Student: The target is a TetR family transcriptional regulator from Shewanella: MFVPLTYVGHQSNRSDGQARRIEILEATLRLIVKEGIRGVRHRAVATEANVPLSSTTYYFNDIKDLISDSLTYFAEKTLWMNKALEHKSYALVESVRLEQQTADESQMKAFIIDNLSQFICEHIKDQLAHRDDRILEVAFHEEALRNPQLAAAITALDKTFLDSIKHFFADMGSISANADAHQVLAIIKLLEYQYLIRTNIDDHALLEIVSSTVSHIVMAIKNPS

The starting minibinder is: METEEEKVKKEIAKILREEYGFSSYSKNAEYAAEALFYAPNGKDEKDVKLFKKILKKVKEKLK

Predicted starting complex, target first:
Amino acid sequence: MFVPLTYVGHQSNRSDGQARRIEILEATLRLIVKEGIRGVRHRAVATEANVPLSSTTYYFNDIKDLISDSLTYFAEKTLWMNKALEHKSYALVESVRLEQQTADESQMKAFIIDNLSQFICEHIKDQLAHRDDRILEVAFHEEALRNPQLAAAITALDKTFLDSIKHFFADMGSISANADAHQVLAIIKLLEYQYLIRTNIDDHALLEIVSSTVSHIVMAIKNPS
Amino acid sequence: METEEEKVKKEIAKILREEYGFSSYSKNAEYAAEALFYAPNGKDEKDVKLFKKILKKVKEKLK
């Protein structure tokens, strides 16, 4: 996972050049949050980053390279956050294994439904607590529709996240783990987007929707393990 | 008020910036520290080994 994504702007081997480049990328992300991608221009970025205009044009002569590299830089954060989620999910897998030793099938399914639903709801609430990142994610996905390099990056991110969910359900004995992962990802992304727009989280409705989906998936598993 | 967990994550991020090539001007070190903090829950031997190595240094710094 420590393999960096591909960047297109001018690179520097010097530490001060690397620092300046990152300052420019981060400032660009702040502008995208405030004004959308259409607000990104060399002068606006230079002002936001508090750097000379010549620095922005030096590292990113083409504004499209700046936008692309800023969103690629954001995608690296997403990869790290997906890895953290994967590591957290292993505690749930271990809890399932331990419960399996003492519970009958009905008790085991109830345990899985309750704990997985809570895990997913907490993930959604954590994601919504970082509103700027959700806005950037939407901007990244929109730009990827017109940018093949960003489309490749988004495909790699989606695969990583889907694979983590798929492995979780496969380990639990699902014979349809890929479809299960798609269902879970779909409700996560839909709910995040809806609450990004509405801004008021209805905790009851959130849990109801998540646990209904999780229940349908888990109840279909013949012999959870 | 800063929890003990938050203090440990901060020190991991410092070591990542100082010794593992993470930028001092990027939040990537903080994000990686979050991932590594939970690595012991998982089965990724490389992440667990890295976390243990860094945690040993964190404990030395906090003495």

All structures and binding effects here are computed, and would take experiments to confirm.

The first candidate is S26→G/A35→G. The binder's loop residue S26 touches target I22 and hydrogen-bonds to Y73, while its A35, in helix 2, rests against target W80, K83 and A84. How does binding compare?

Tutor: It is predicted to bind about as the parent sequence does, so neither change is kept. Both glycines only graze the target, but binder N28, E34 and L36 gain contacts with target Y73, M81 and W80 respectively, which may compensate.

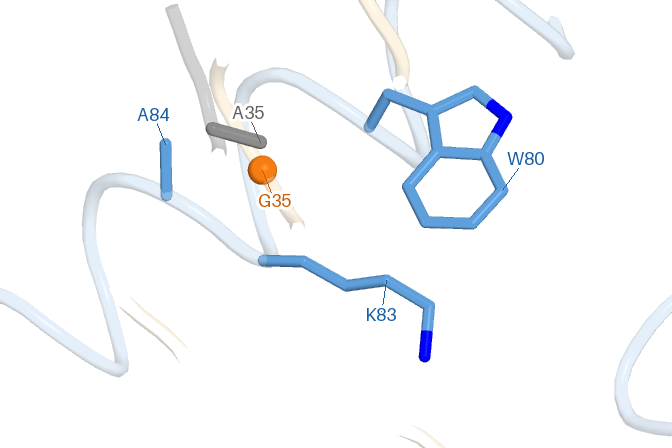
A35→G beside target W80, K83 and A84, with the old side chain gray, the new residue orange and target residues blue. The close-ups each come from a single predicted structure, whose polar contacts are dashed; only those that persist from model to model count as bonds in the text.

Student: Binder N28, in a loop, brushes target Y73, E76 and K77, and binder A32, in helix 2, meets target W80. Would N28→H/A32→K compromise the hold?

Tutor: Unlikely; the predicted hold is about the same, and the parent sequence stays. The histidine lies against target Y73, E76, K77 and W80 and hydrogen-bonds to Y73's backbone, while the lysine still meets W80. Binder D47 loses its hydrogen bond to target H87, perhaps offsetting the gains.

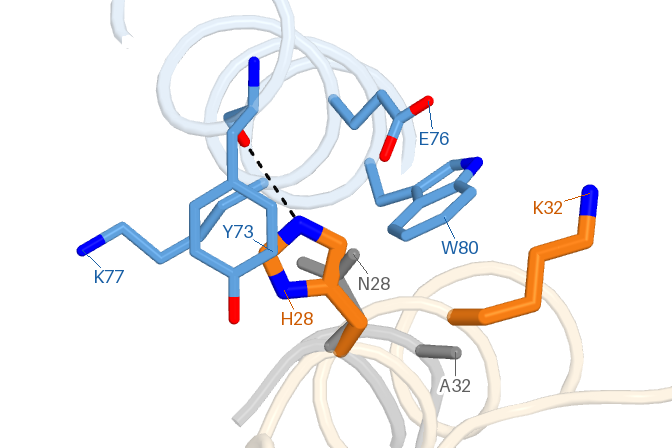
N28→H/A32→K with target Y73, E76, K77 and W80.

Student: N41→Y replaces a helix 2 residue that skims target H87, K88, Y90 and A91. Better binder, worse or equivalent?

Tutor: Better, by prediction, so it becomes the parent sequence. The tyrosine settles on target A91, and binder K43 gains contact with target Y90. The ring probably covers surface that asparagine hardly reaches.

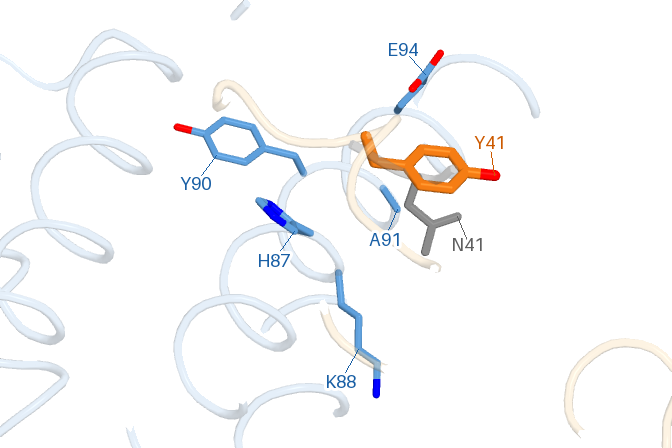
N41→Y with target H87, K88, Y90, A91 and E94.

Student: How does binding fare with A32→I, where the alanine touches target W80?

Tutor: It is predicted to bind far more weakly than the parent sequence, and is dropped. No reliable bound arrangement emerges. Since lysine was tolerated, size alone seems insufficient to explain this; isoleucine's stiffer bulk may fit poorly against the ring.

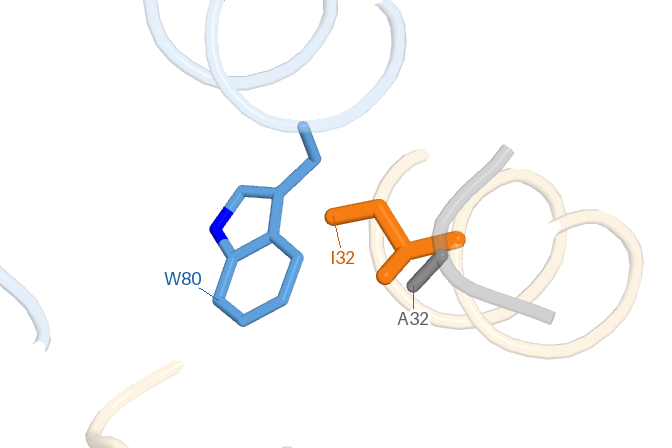
A32→I with target W80.

Student: In helix 2, binder Y31 leans on target K77 and M81, beside binder A32 on target W80. Would Y31→F/A32→W loosen the hold?

Tutor: Yes, the expected loss is large, so the parent sequence stands. The binder's placement is uncertain. Tryptophan may crowd target W80, but that cannot be separated from losing the tyrosine hydroxyl.

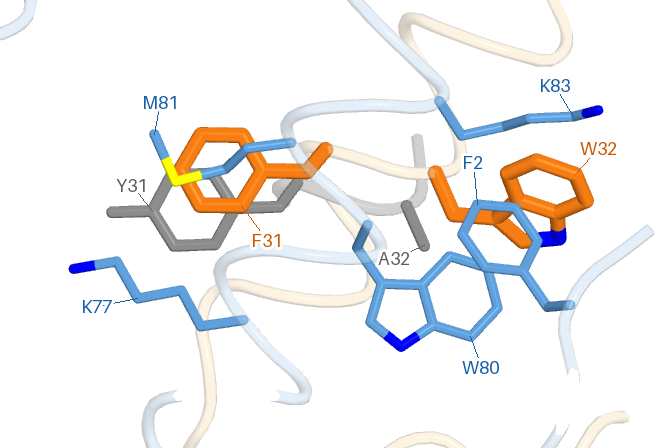
Y31→F/A32→W with target K77, W80, M81 and K83.

Student: Y31→Q/A32→D alters those same contacts with target K77, M81 and W80. How does it rate?

Tutor: As a far worse binder in the predictions, with no dependable placement, and it is set aside. Removing a ring and putting a charge beside target W80 plausibly spoils nonpolar packing.

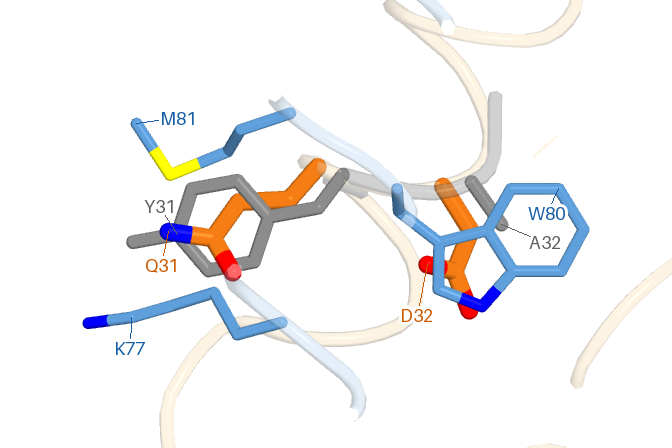
Y31→Q/A32→D, laid onto the parent sequence's pose, with target K77, W80 and M81.

Student: Binder Y41 touches target A91. Binder D47, in helix 3, forms a salt bridge with target K83 and a hydrogen bond with H87. How does Y41→S/D47→L compare?

Tutor: It is predicted to bind more tightly, and both changes carry forward. Serine contacts target Y90 and A91, leucine lies against K83 without the salt bridge, and the backbone of binder A35 gains a hydrogen bond to target H87. Leucine may suit lysine's hydrocarbon stem, though this candidate alone cannot apportion credit.

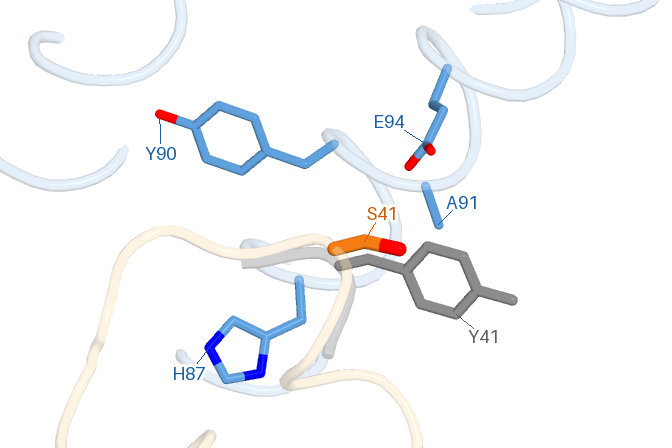
Y41→S with target H87, Y90, A91 and E94.

Student: Binder A32 sits on target W80, and binder E34, also in helix 2, touches target A84 and pairs with K88's charge. Would A32→F/E34→W weaken the hold?

Tutor: Yes, severely by prediction, so neither is kept. There is no trustworthy complex to inspect, but crowding and the loss of a salt bridge are both plausible.

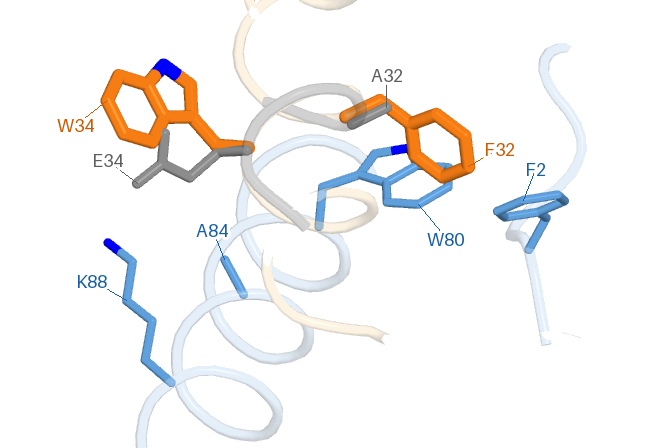
A32→F/E34→W, laid onto the parent sequence's pose, with target W80, A84 and K88.

Student: S41→Y puts tyrosine back where serine contacts target Y90 and A91. Better, worse or equivalent?

Tutor: A better predicted binder, and the new parent sequence. Tyrosine keeps both contacts and extends to target E94, probably helping through broader coverage. This also isolates D47→L as beneficial, since it alone separates this design from the earlier one with tyrosine.

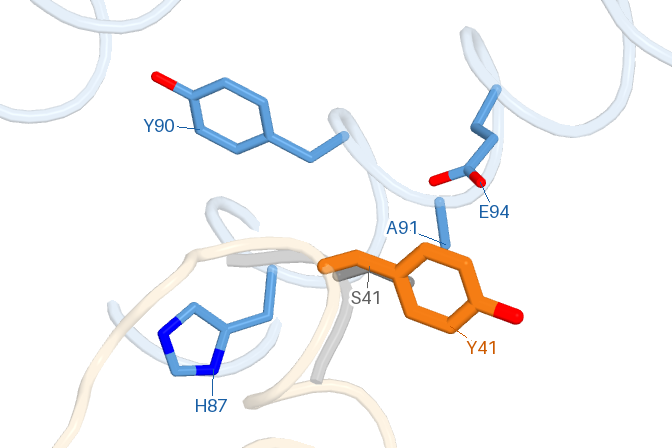
S41→Y with target H87, Y90, A91 and E94.

Student: Binder E34 has its salt bridge to target K88, and binder A35 nestles among target W80, K83 and A84, its backbone bonded to H87. How does E34→H/A35→L bind?

Tutor: Far more weakly, as computed, leaving the parent sequence in place. No convincing binding mode appears. Leucine may overfill alanine's space, while histidine gives up the negative charge.

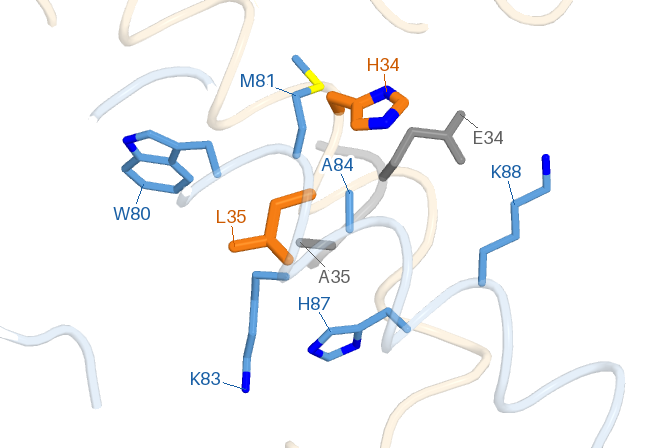
E34→H/A35→L with target W80, K83, A84, H87 and K88.

Student: Binder N28 now rests on target K77, and binder A39, in helix 2, grazes target H87. Would N28→W/A39→N compromise the hold?

Tutor: Yes, the predicted hold is much weaker, and the pair is dropped. Without a reliable structure, the contacts cannot explain why or say which change matters.

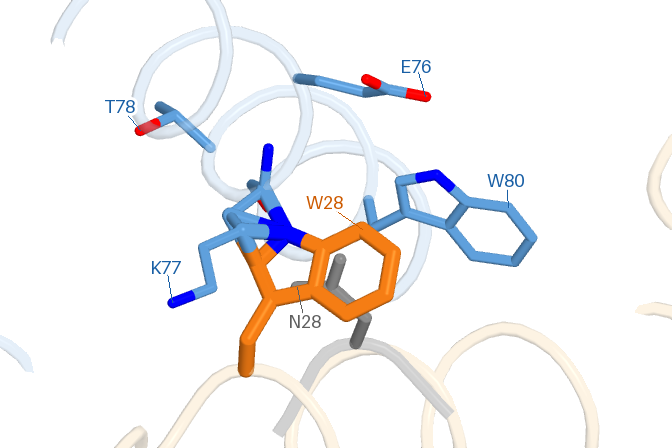
N28→W with target E76, K77, T78 and W80.

Student: In the binder's loop, S26 now has no steady partner, and K27 just brushes target K77 and H130. What is the verdict on S26→T/K27→R?

Tutor: Roughly equivalent in predicted binding, so the parent sequence stays. Threonine skims target Y73. Arginine forms salt bridges with target D126 and D133 and a hydrogen bond with H130, but repulsion from nearby K77 may cancel the benefit.

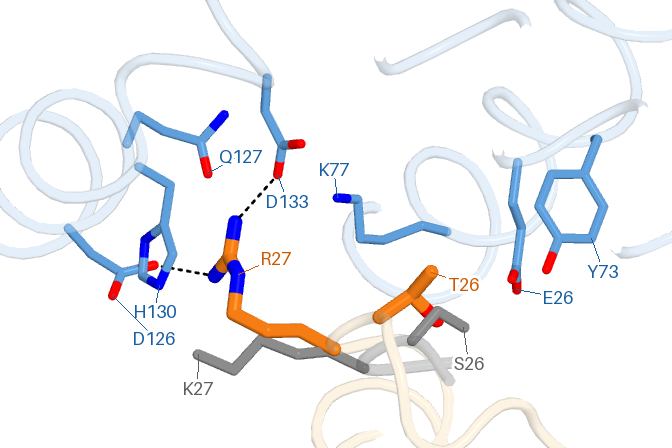
S26→T/K27→R with target Y73, K77, D126, H130 and D133.

Student: Binder A35 fits against target W80, K83 and A84, while binder Y41 spans target Y90, A91 and E94. How does A35→Q/Y41→N compare?

Tutor: It is expected to bind far more weakly and is not kept. Its position on the target is unresolved. Glutamine may be too large for alanine's niche, and asparagine already ranked below tyrosine at 41.

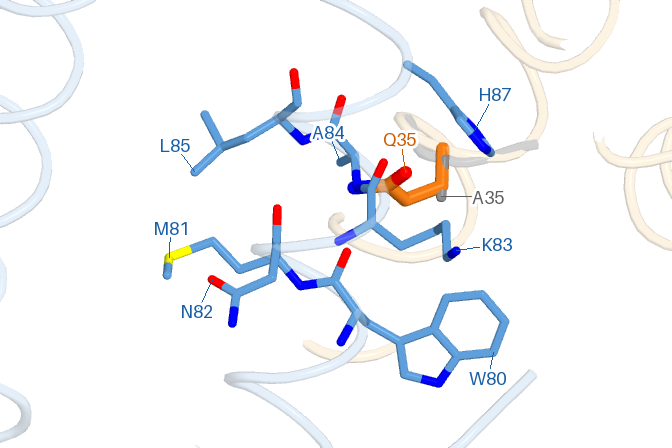
A35→Q, laid onto the parent sequence's pose, with target W80, K83, A84 and H87.

Student: Binder F22, in a loop, presses on target W80, and binder K46, in helix 3, scarcely reaches target M1. Would F22→L/K46→W hurt the hold?

Tutor: Yes, a large loss is predicted, so the parent sequence remains. The binder adopts a different pose, in which neither new residue has a steady contact. Losing the aromatic partner of target W80 may contribute, though neither change is isolated.

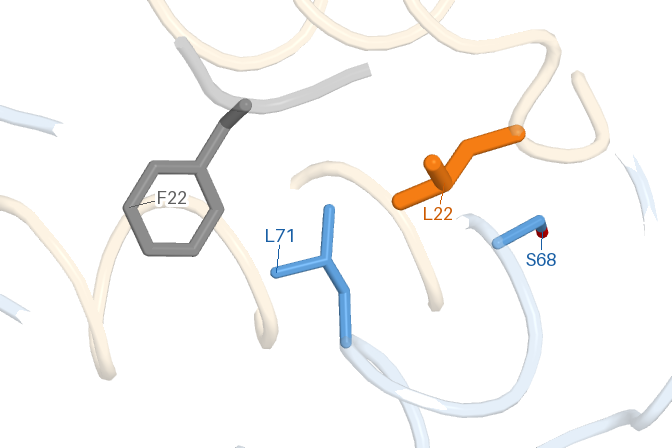
F22→L, with the old binder laid onto the new pose, beside target S68 and L71.

Student: Binder A32 contacts target W80, and binder Y41 covers target Y90, A91 and E94. Is A32→V/Y41→F better, worse or equivalent?

Tutor: Better, as modelled, and both changes are kept. Each residue retains its contacts, while binder Y25, in a loop, gains packing against target L29, Y73 and F74. Valine, one carbon smaller than isoleucine, may still fit beside target W80, and the hydroxyl at binder position 41 seems dispensable. Their separate effects are unknown.

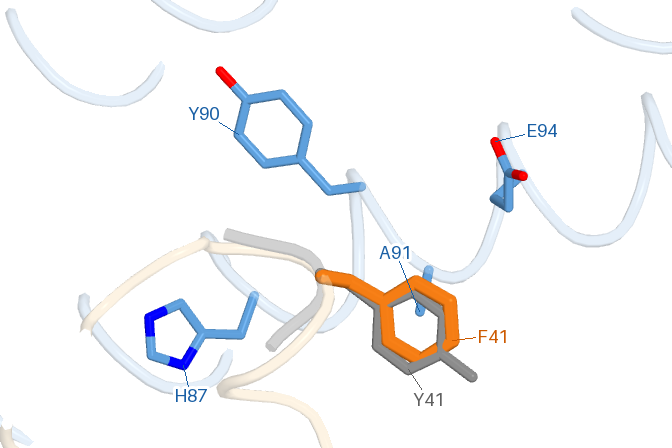
Y41→F with target H87, Y90, A91 and E94.

Student: Which design ranks best overall?

Tutor: That one, carrying A32→V/N41→F/D47→L relative to the start and predicted to bind far better than it: METEEEKVKKEIAKILREEYGFSSYSKNAEYVAEALFYAPFGKDEKLVKLFKKILKKVKEKLK

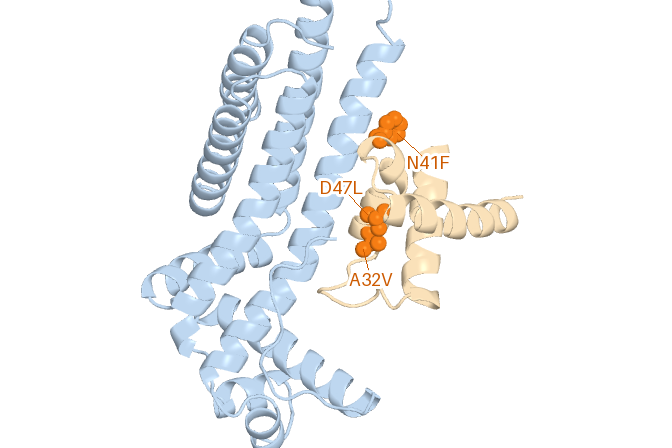
The final complex, with the target pale blue, the binder pale orange and side chains that differ from the start as orange spheres.

Student: What does this target want from a binder?

Tutor: The predictions favor nonpolar packing around target W80, supplied by binder F22, Y31, V32, A35 and L47. They favor leucine over aspartate at binder position 47, and an aromatic ring at 41 across target Y90, A91 and E94. Binder Y25 packs around target Y73 and hydrogen-bonds to D133, while binder Y38 covers target H87 and K88. Binder E34 and D44 add salt bridges to target K88 and K83 respectively.

They also favor keeping binder position 35 tiny and 32 compact, although flexible lysine is tolerated at 32. Isoleucine there is disfavored. So are pairs of changes that put an aromatic or aspartate at 32, enlarge 35, or replace binder F22, Y31 or E34, as is N28→W/A39→N, though blame within each pair remains uncertain.